# Reading a nanobody interface, one trial at a time

The surface that this binder covers is mixed ground: hydrophobic side chains on a strand and neighbouring helices, acidic groups at one side, and a pair of arginines on a helix. It belongs to the target, the polymerase beta nucleotidyltransferase domain-containing protein from Bacteroidota, and the binder is a nanobody (VHH). Both structures and outcomes here are computed by a structure prediction model; nothing is measured in the lab.

Target sequence: MKELRLDIKPRAHITRYVFGSAVYSDTPSDIDVAIIYDRQYVSVEDAIAYRRALVNEMRVLNSMMIDAILLSMEEEMEMAFLENAKYLAF

Starting binder sequence: EVQLVESGGGLVQAGGSLRLSCAASGSTFGFFQSRWYRQAPGKQRELVASITSGGRTYYVDSVKGRFTISRDNAENTLYLQMNSLKPEDTAVYYCWDAYSDETAREYWGQGTQVTVSS

A model of the two together, with the target as the first chain:
Amino acid sequence: MKELRLDIKPRAHITRYVFGSAVYSDTPSDIDVAIIYDRQYVSVEDAIAYRRALVNEMRVLNSMMIDAILLSMEEEMEMAFLENAKYLAF
Amino acid sequence: EVQLVESGGGLVQAGGSLRLSCAASGSTFGFFQSRWYRQAPGKQRELVASITSGGRTYYVDSVKGRFTISRDNAENTLYLQMNSLKPEDTAVYYCWDAYSDETAREYWGQGTQVTVSS
């Protein structure tokens, strides 16, 4: 796994995960990120802003393309996203 | 200002196919993270499919293998190809885009009706 710089500002009620080739490859072409927010505490607008800031910061820190998906907790359960992927929380 | 307009809905027999389109206008923005949602009568709106700016696609289990989300950035258009349609797919389908401009706004289309008869 490539050494990634994951010093990204956390937010209450938002969890973030790296998944895809960045987890198991030494030569990933991009960094895949999942961002899961609790709609009870975080508005969709705030979650979108957080995603934008995260993508911009990670791109600069790692000099790599960032491909991020934003999901509410309910949407993540409907897609079974984390159940079907190897991931690392950060 | 970004505006999203769906088209391609209609009445189709079970087992048939439809292709929905969502045209974005009002800006040179590409789609950032795009989704199709649907809402059947008397039910809550549900996520159907998502495509990221990097082109990765995700689907709910009930449509996997039957529906395909895609995007044409040159045409500024989002698509949903729906195959092997079932009466349970009857709903109003909405496109959605979470383009992150300075205001971090989400955008919704007005919806297009899909009706699948048995």

Residues are numbered sequentially along each chain as shown, not by an antibody scheme.

In the starting model, the binder's CDR1 and CDR2 meet the target's strand residues D67, I69 and L70. Q33 and R35 both hydrogen-bond to the backbone of L70, and R35 also forms a salt bridge with the target's E75. In CDR2, R56 pairs with the acids D32 and D67, while Y58 packs on I69, M79 and F81. CDR3 lies along the target helix that carries V44, I48, A49, R51 and R52.

Each trial changes the incumbent, the best design so far, and is compared with it. The starting design is the first incumbent.

## Trial 1: Q33F + A104Y

What happens when Q33 in CDR1 and A104 in CDR3 both become aromatic? The pair ranks far worse, so the incumbent stays. Q33 had packed on the target's I69 and L70 and hydrogen-bonded to the backbone of L70; A104 had packed on I48 and A49. The model cannot place either new side chain reliably. Phenylalanine has no polar side-chain group to replace glutamine's hydrogen bond, which may contribute, but the trial does not separate the two substitutions.

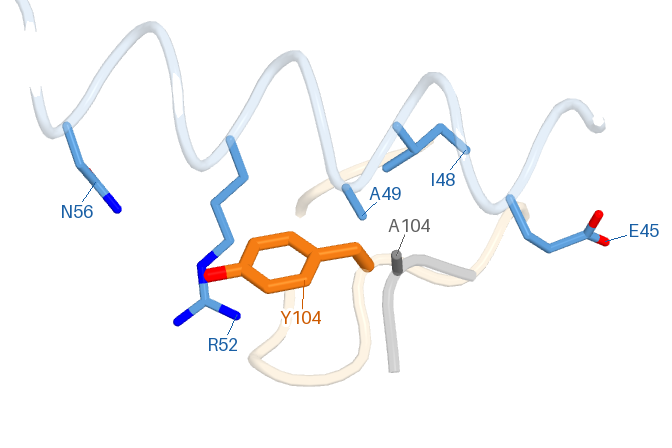
A104Y laid onto the earlier design's pose, with the old side chain gray, the new one orange, and target residues E45, I48, A49, R52 and N56 blue. In every panel, a dashed line is a polar contact in that particular model; some don't hold up in repeat predictions, and the text doesn't count them.

## Trial 2: F32M + S53G

Can methionine stand in for F32 in CDR1 while S53 in CDR2 shrinks to glycine? This design ranks level with the incumbent, which is kept. F32 packed on the target's R51; M32 packs on both I48 and R51, and its backbone hydrogen-bonds to R51. S53 made only slight contact with R51 and D67, and G53 keeps just a faint touch on D67. The extra contacts at position 32 bring no predicted gain, and the model does not show why.

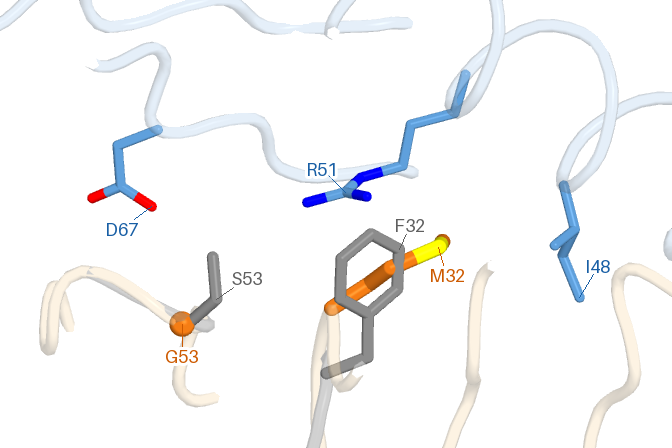
F32M and S53G beside target residues I48, R51 and D67.

## Trial 3: S50E + E102D

What if CDR2 gains an acid at S50 while E102 in CDR3 is shortened to aspartate? The result scores far below the incumbent, and neither substitution is carried forward. S50 had lightly touched the target's I69 and M79, and E102 had grazed R52. Contacts for both replacements are too uncertain to read. A likely factor is that E50 brings charge to a hydrophobic neighbourhood, though E102D may also matter.

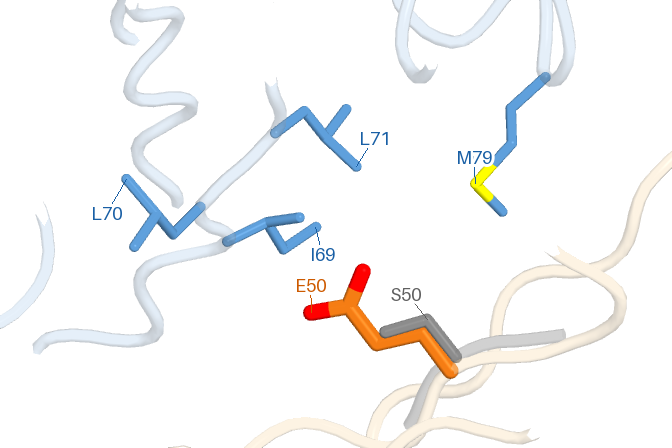
S50E beside target residues I69, L70, L71 and M79.

## Trial 4: S53A + A104G

How do two small trims fare, S53 to alanine in CDR2 and A104 to glycine in CDR3? Together they rank worse, and the incumbent holds. S53 had offered little more than a brush against the target's R51 and D67, whereas A104 packed on I48 and A49. The new poses are not dependable at either position. Glycine lacks alanine's methyl group, so lost packing at 104 is a reasonable inference, not an isolated effect.

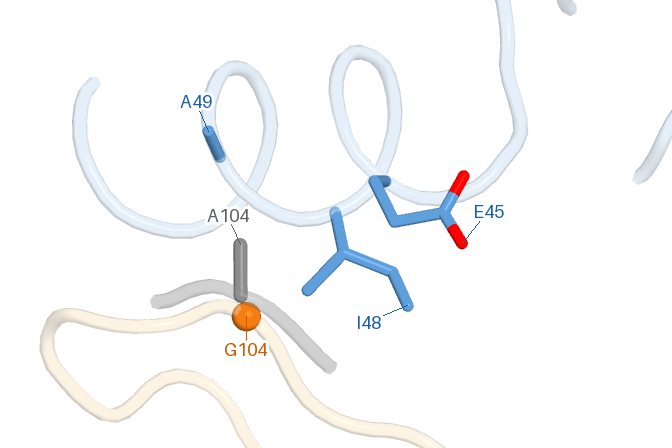
A104G beside target residues E45, I48 and A49.

## Trial 5: S100W + A104I

Does more hydrophobic bulk in CDR3 help, with tryptophan at S100 and isoleucine at A104? Far from it: the pair ranks far worse, and the incumbent is unchanged. S100 had only a marginal contact with the target's R52, while A104 packed on I48 and A49. The model settles on no reliable position for W100 or I104. Added size may be hard to fit here, but which substitution costs more is unknown.

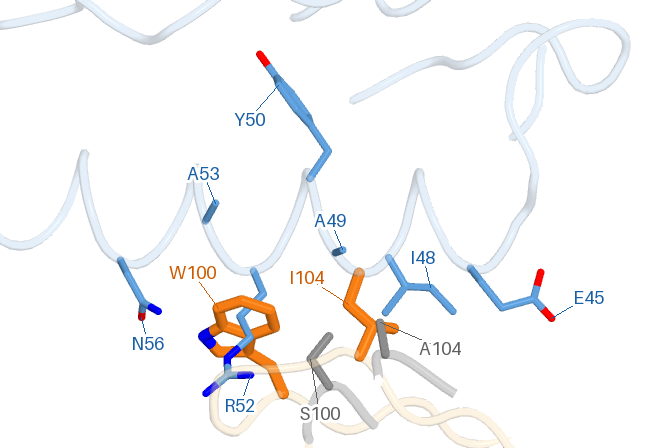
S100W and A104I laid onto the earlier design's pose, with target residues E45, I48, A49, Y50, R52, A53 and N56.

## Trial 6: D101E + E102R

What does CDR3 do when D101 grows to glutamate and E102 switches from negative to positive? The new design scores below the incumbent, which remains in place. D101's backbone had hydrogen-bonded to the target's R52, and E102 had lain close to that same arginine without much contact. Neither replacement has a trustworthy placement. R102 puts positive charge near positive R52, a plausible penalty, although D101E could share the blame.

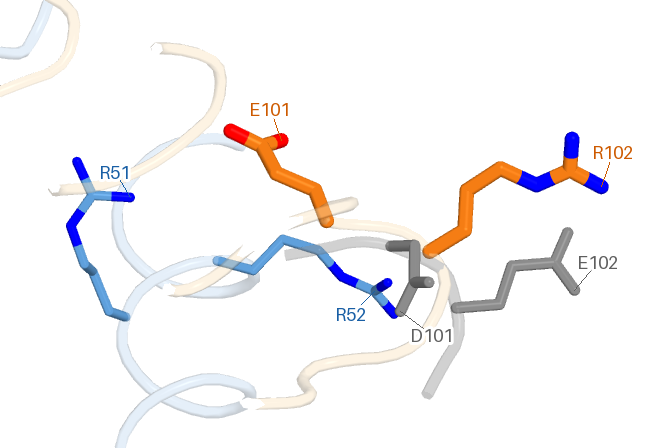
D101E and E102R beside target residues R51 and R52.

## Trial 7: Y58T + Y59I

Can two neighbouring CDR2 tyrosines give way to threonine and isoleucine? On this prediction, no: the pair ranks far worse and is dropped. Y58 had packed on the target's I69, M79 and F81, while Y59 just met M79. The contacts of T58 and I59 cannot be read with confidence. Threonine is smaller and not aromatic, so it probably covers less of that hydrophobic patch; the effect of Y59I is not separated.

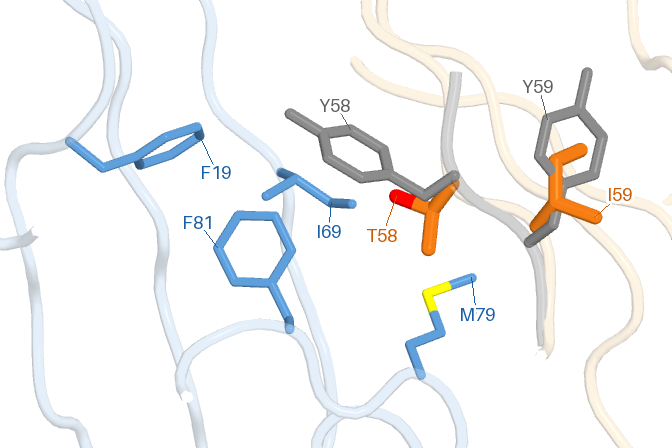
Y58T and Y59I laid onto the earlier design's pose, with target residues F19, I69, M79 and F81.

## Trial 8: Y58E + A104Y

What if Y58 in CDR2 becomes an acid while A104 in CDR3 becomes tyrosine? This combination scores far below the incumbent, so both original residues stay. Y58 had packed on the target's I69, M79 and F81, and A104 on I48 and A49. The model again leaves both new side chains without a firm position. Glutamate's charge is a poor match for the hydrophobic patch under Y58, which may explain part of the drop.

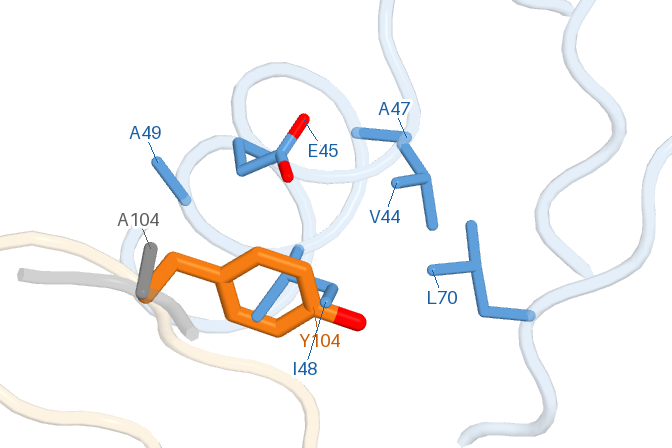
A104Y laid onto the earlier design's pose, with target residues V44, E45, A47, I48, A49 and L70.

## Trial 9: A98G + S100D

How does CDR3 respond when A98 loses its side chain and S100 becomes aspartate? The pair ranks better, and both substitutions carry forward in a new incumbent. A98's packing on the target's I48 gives way to a hydrogen bond from G98's backbone to R51. S100 had only skimmed R52; D100 packs on it and forms a salt bridge. Q33 also gains a hydrogen bond to R51. Opposite charges make D100 a plausible contributor, but the gain belongs to the pair.

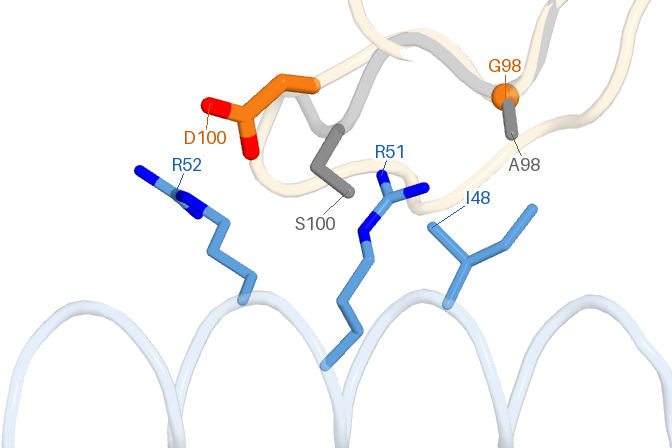
A98G and S100D beside target residues I48, R51 and R52.

## Trial 10: G54T + Y58W

Would a larger G54 and a tryptophan at Y58 improve CDR2? The pair ranks far worse, leaving the incumbent as it was. G54's backbone had hydrogen-bonded to the target's D67, and Y58 now packed on F19 as well as I69, M79 and F81. Neither T54 nor W58 is placed reliably. Tryptophan is aromatic too, so aromaticity alone does not appear to be enough at 58; its greater size is one possible problem.

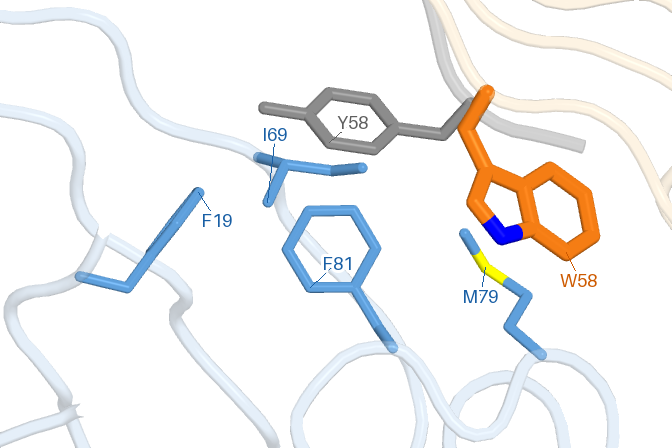
Y58W beside target residues F19, I69, M79 and F81.

## Trial 11: G30N + F31P

Can two CDR1 residues with no steady target contact matter? G30N + F31P ranks far better, and both become part of the incumbent. N30 and P31 still have no steady contact of their own. Elsewhere, F32 gains packing on the target's I48 and L70, and D100 gains a salt bridge with R51. There are losses too: Q33's hydrogen bond to R51, and the backbone hydrogen bonds from G54 to D67 and from G98 to R51. The benefit may therefore be indirect, through a CDR1 that presents F32 better.

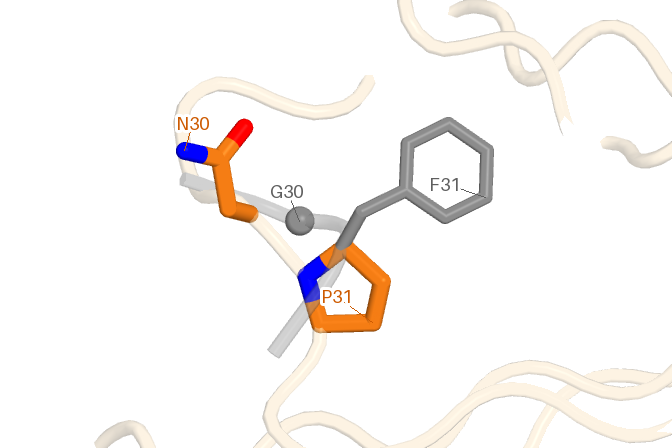
G30N and F31P in CDR1, with no target residue close enough to be drawn.

## Trial 12: F32G + E102I

What is left if F32 in CDR1 loses its side chain and E102 in CDR3 becomes isoleucine? The design ranks worse, and the incumbent keeps F32 and E102. F32 had packed on the target's I48, R51 and L70; G32 has no steady contact. Position 102 stays at the margin of R52 either way, and T52 gains packing on D67. Losing the phenylalanine's bulk is the likelier cost, though the pair leaves some doubt.

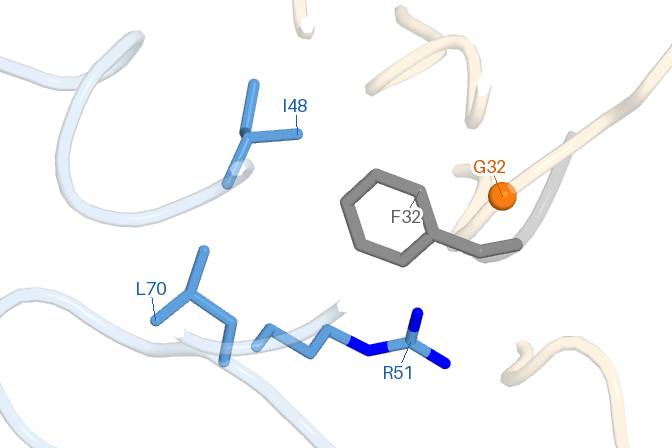
F32G beside target residues I48, R51 and L70.

## Trial 13: T52I + R56N

What if CDR2 gives up polarity at T52 and charge at R56? The pair scores far below the incumbent and goes no further. T52 had hydrogen-bonded to the target's D67 and packed on I69. R56 had formed salt bridges with D30, D32 and D67. The replacements have no clear modelled contacts. Asparagine is neutral, so it cannot restore those salt bridges, a probable part of the loss alongside T52I.

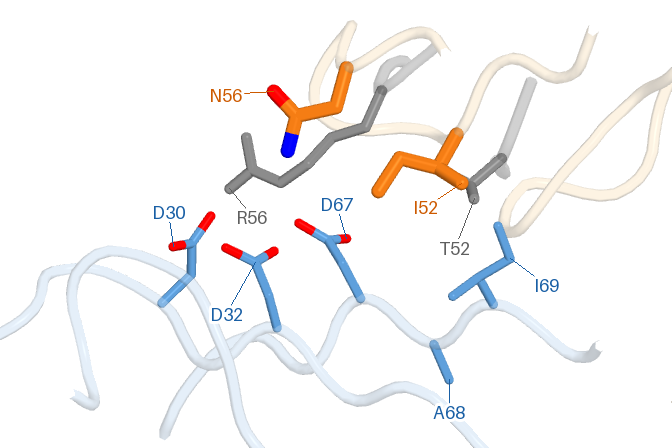
T52I and R56N beside target residues D30, D32, D67, A68 and I69.

## Trial 14: F32G + Y58W

How does the interface cope with glycine at F32 and tryptophan at Y58 together? It ranks far worse, and the incumbent stands. G32 retains only a slight contact with the target's R51, in place of packing on I48, R51 and L70. W58 packs on M79 and F81 but no longer on F19 or I69. The whole pose shifts: Y37 loses packing on E75, L47 its backbone hydrogen bond to E78, and R56 its salt bridge with D30. Less hydrophobic cover in CDR1 may contribute.

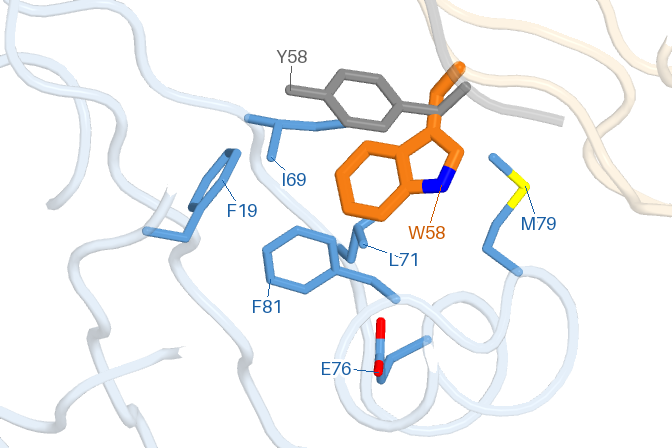
Y58W beside target residues F19, I69, L71, E76, M79 and F81.

## Trial 15: F32P + E102T

Does proline serve at F32, with threonine at E102? The answer is a far worse ranking, so neither enters the incumbent. P32 packs on the target's R51 but loses the contacts that F32 made with I48 and L70. T102, like E102, is just within reach of R52. Proline is smaller and not aromatic, which probably limits its cover, though E102T remains a possible contributor.

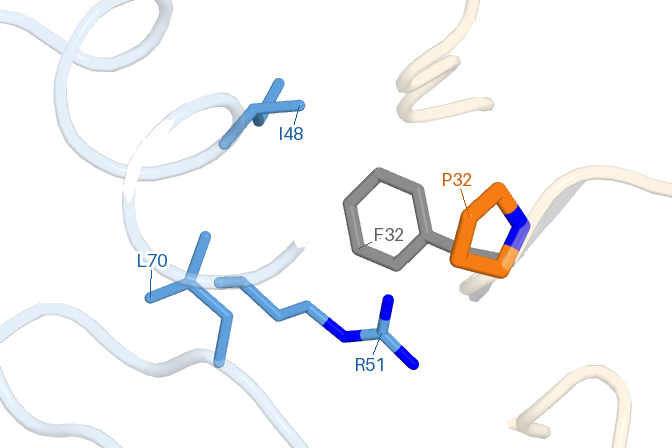
F32P beside target residues I48, R51 and L70.

## Trial 16: F29G + Y59W

What happens when F29 in CDR1 becomes glycine and Y59 in CDR2 becomes tryptophan? The pair ranks better, and both substitutions join the incumbent. Yet position 29 has no steady target contact before or after, and position 59 meets the target's M79 only lightly in both designs. The contacts do not explain the gain, nor show which substitution supplies it.

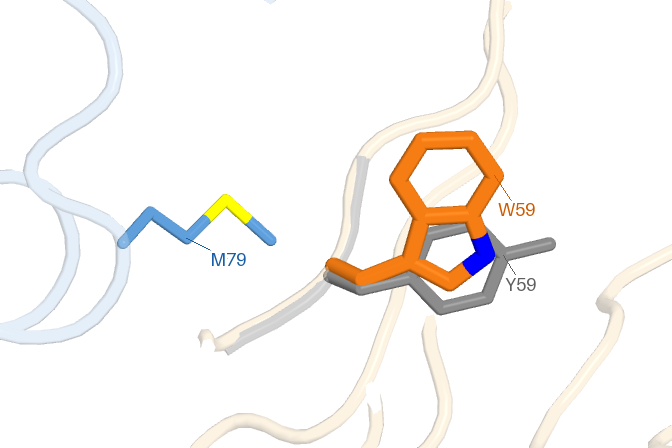
Y59W beside target residue M79.

## Trial 17: G54D + W59Y

What if G54 in CDR2 becomes an acid while W59 returns to tyrosine? This version ranks worse, so G54 and W59 remain. G54 had made slight contact with the target's D67; D54 packs on it, but sits close to the like charges of D30 and D67. Position 59 has the same light contact with M79 as before. Repulsion between acids is a sensible inference, but the return to Y59 may also count.

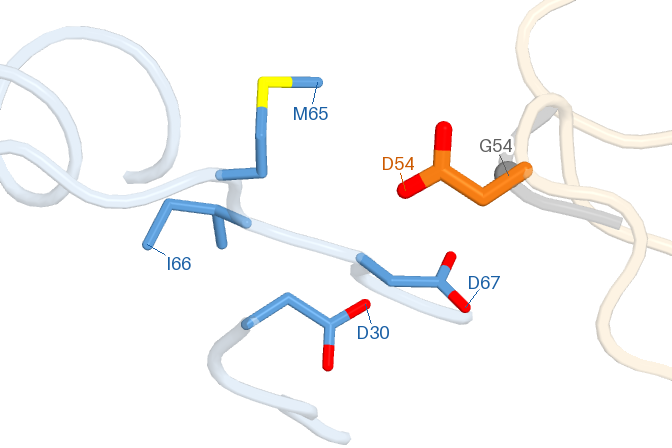
G54D beside target residues D30, M65, I66 and D67.

## The design that remains

The last incumbent is the overall best. It carries F29G + G30N + F31P + Y59W + A98G + S100D and ranks far better than the starting design, with a confidently modelled interface.

Final binder sequence: EVQLVESGGGLVQAGGSLRLSCAASGSTGNPFQSRWYRQAPGKQRELVASITSGGRTYWVDSVKGRFTISRDNAENTLYLQMNSLKPEDTAVYYCWDGYDDETAREYWGQGTQVTVSS

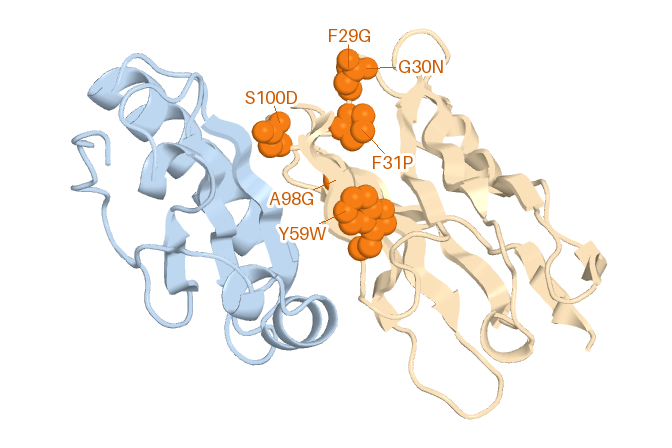
The whole final complex, with the target pale blue, the binder pale orange, and side chains that differ from the start shown as orange spheres.

## What this target wants from a binder

The predictions favor a large hydrophobic side chain at position 32, where F32 packs on the target's I48, R51 and L70. Methionine ties with it in the starting design, but glycine and proline appear only in losing pairs. At 58, they favor tyrosine against F19, I69, M79 and F81: threonine, glutamate and tryptophan all fall in losing pairs.

Facing the target's acids, the positive charge of R56 and the polar side chain of T52 look worth keeping, though they were changed only together. Avoid adding an acid at 54, with the caution that its one test also changed position 59. Q33, which hydrogen-bonds to the backbone of L70, is best left polar on present evidence.

Along the arginine-bearing helix, the predictions favor negative charge at 100, where D100 forms a salt bridge with R51 in the final model. A small alanine suits 104: glycine, isoleucine and tyrosine all lose there, always with a partner substitution. No replacement at 102 ranks better.

R35, Y37, L47, V60 and E106 also make contacts in the final model, but were never varied, so their importance is untested. Finally, look beyond direct contacts: G30N + F31P brings a large predicted gain without touching the target steadily. Whether any of these designs truly binds remains unknown.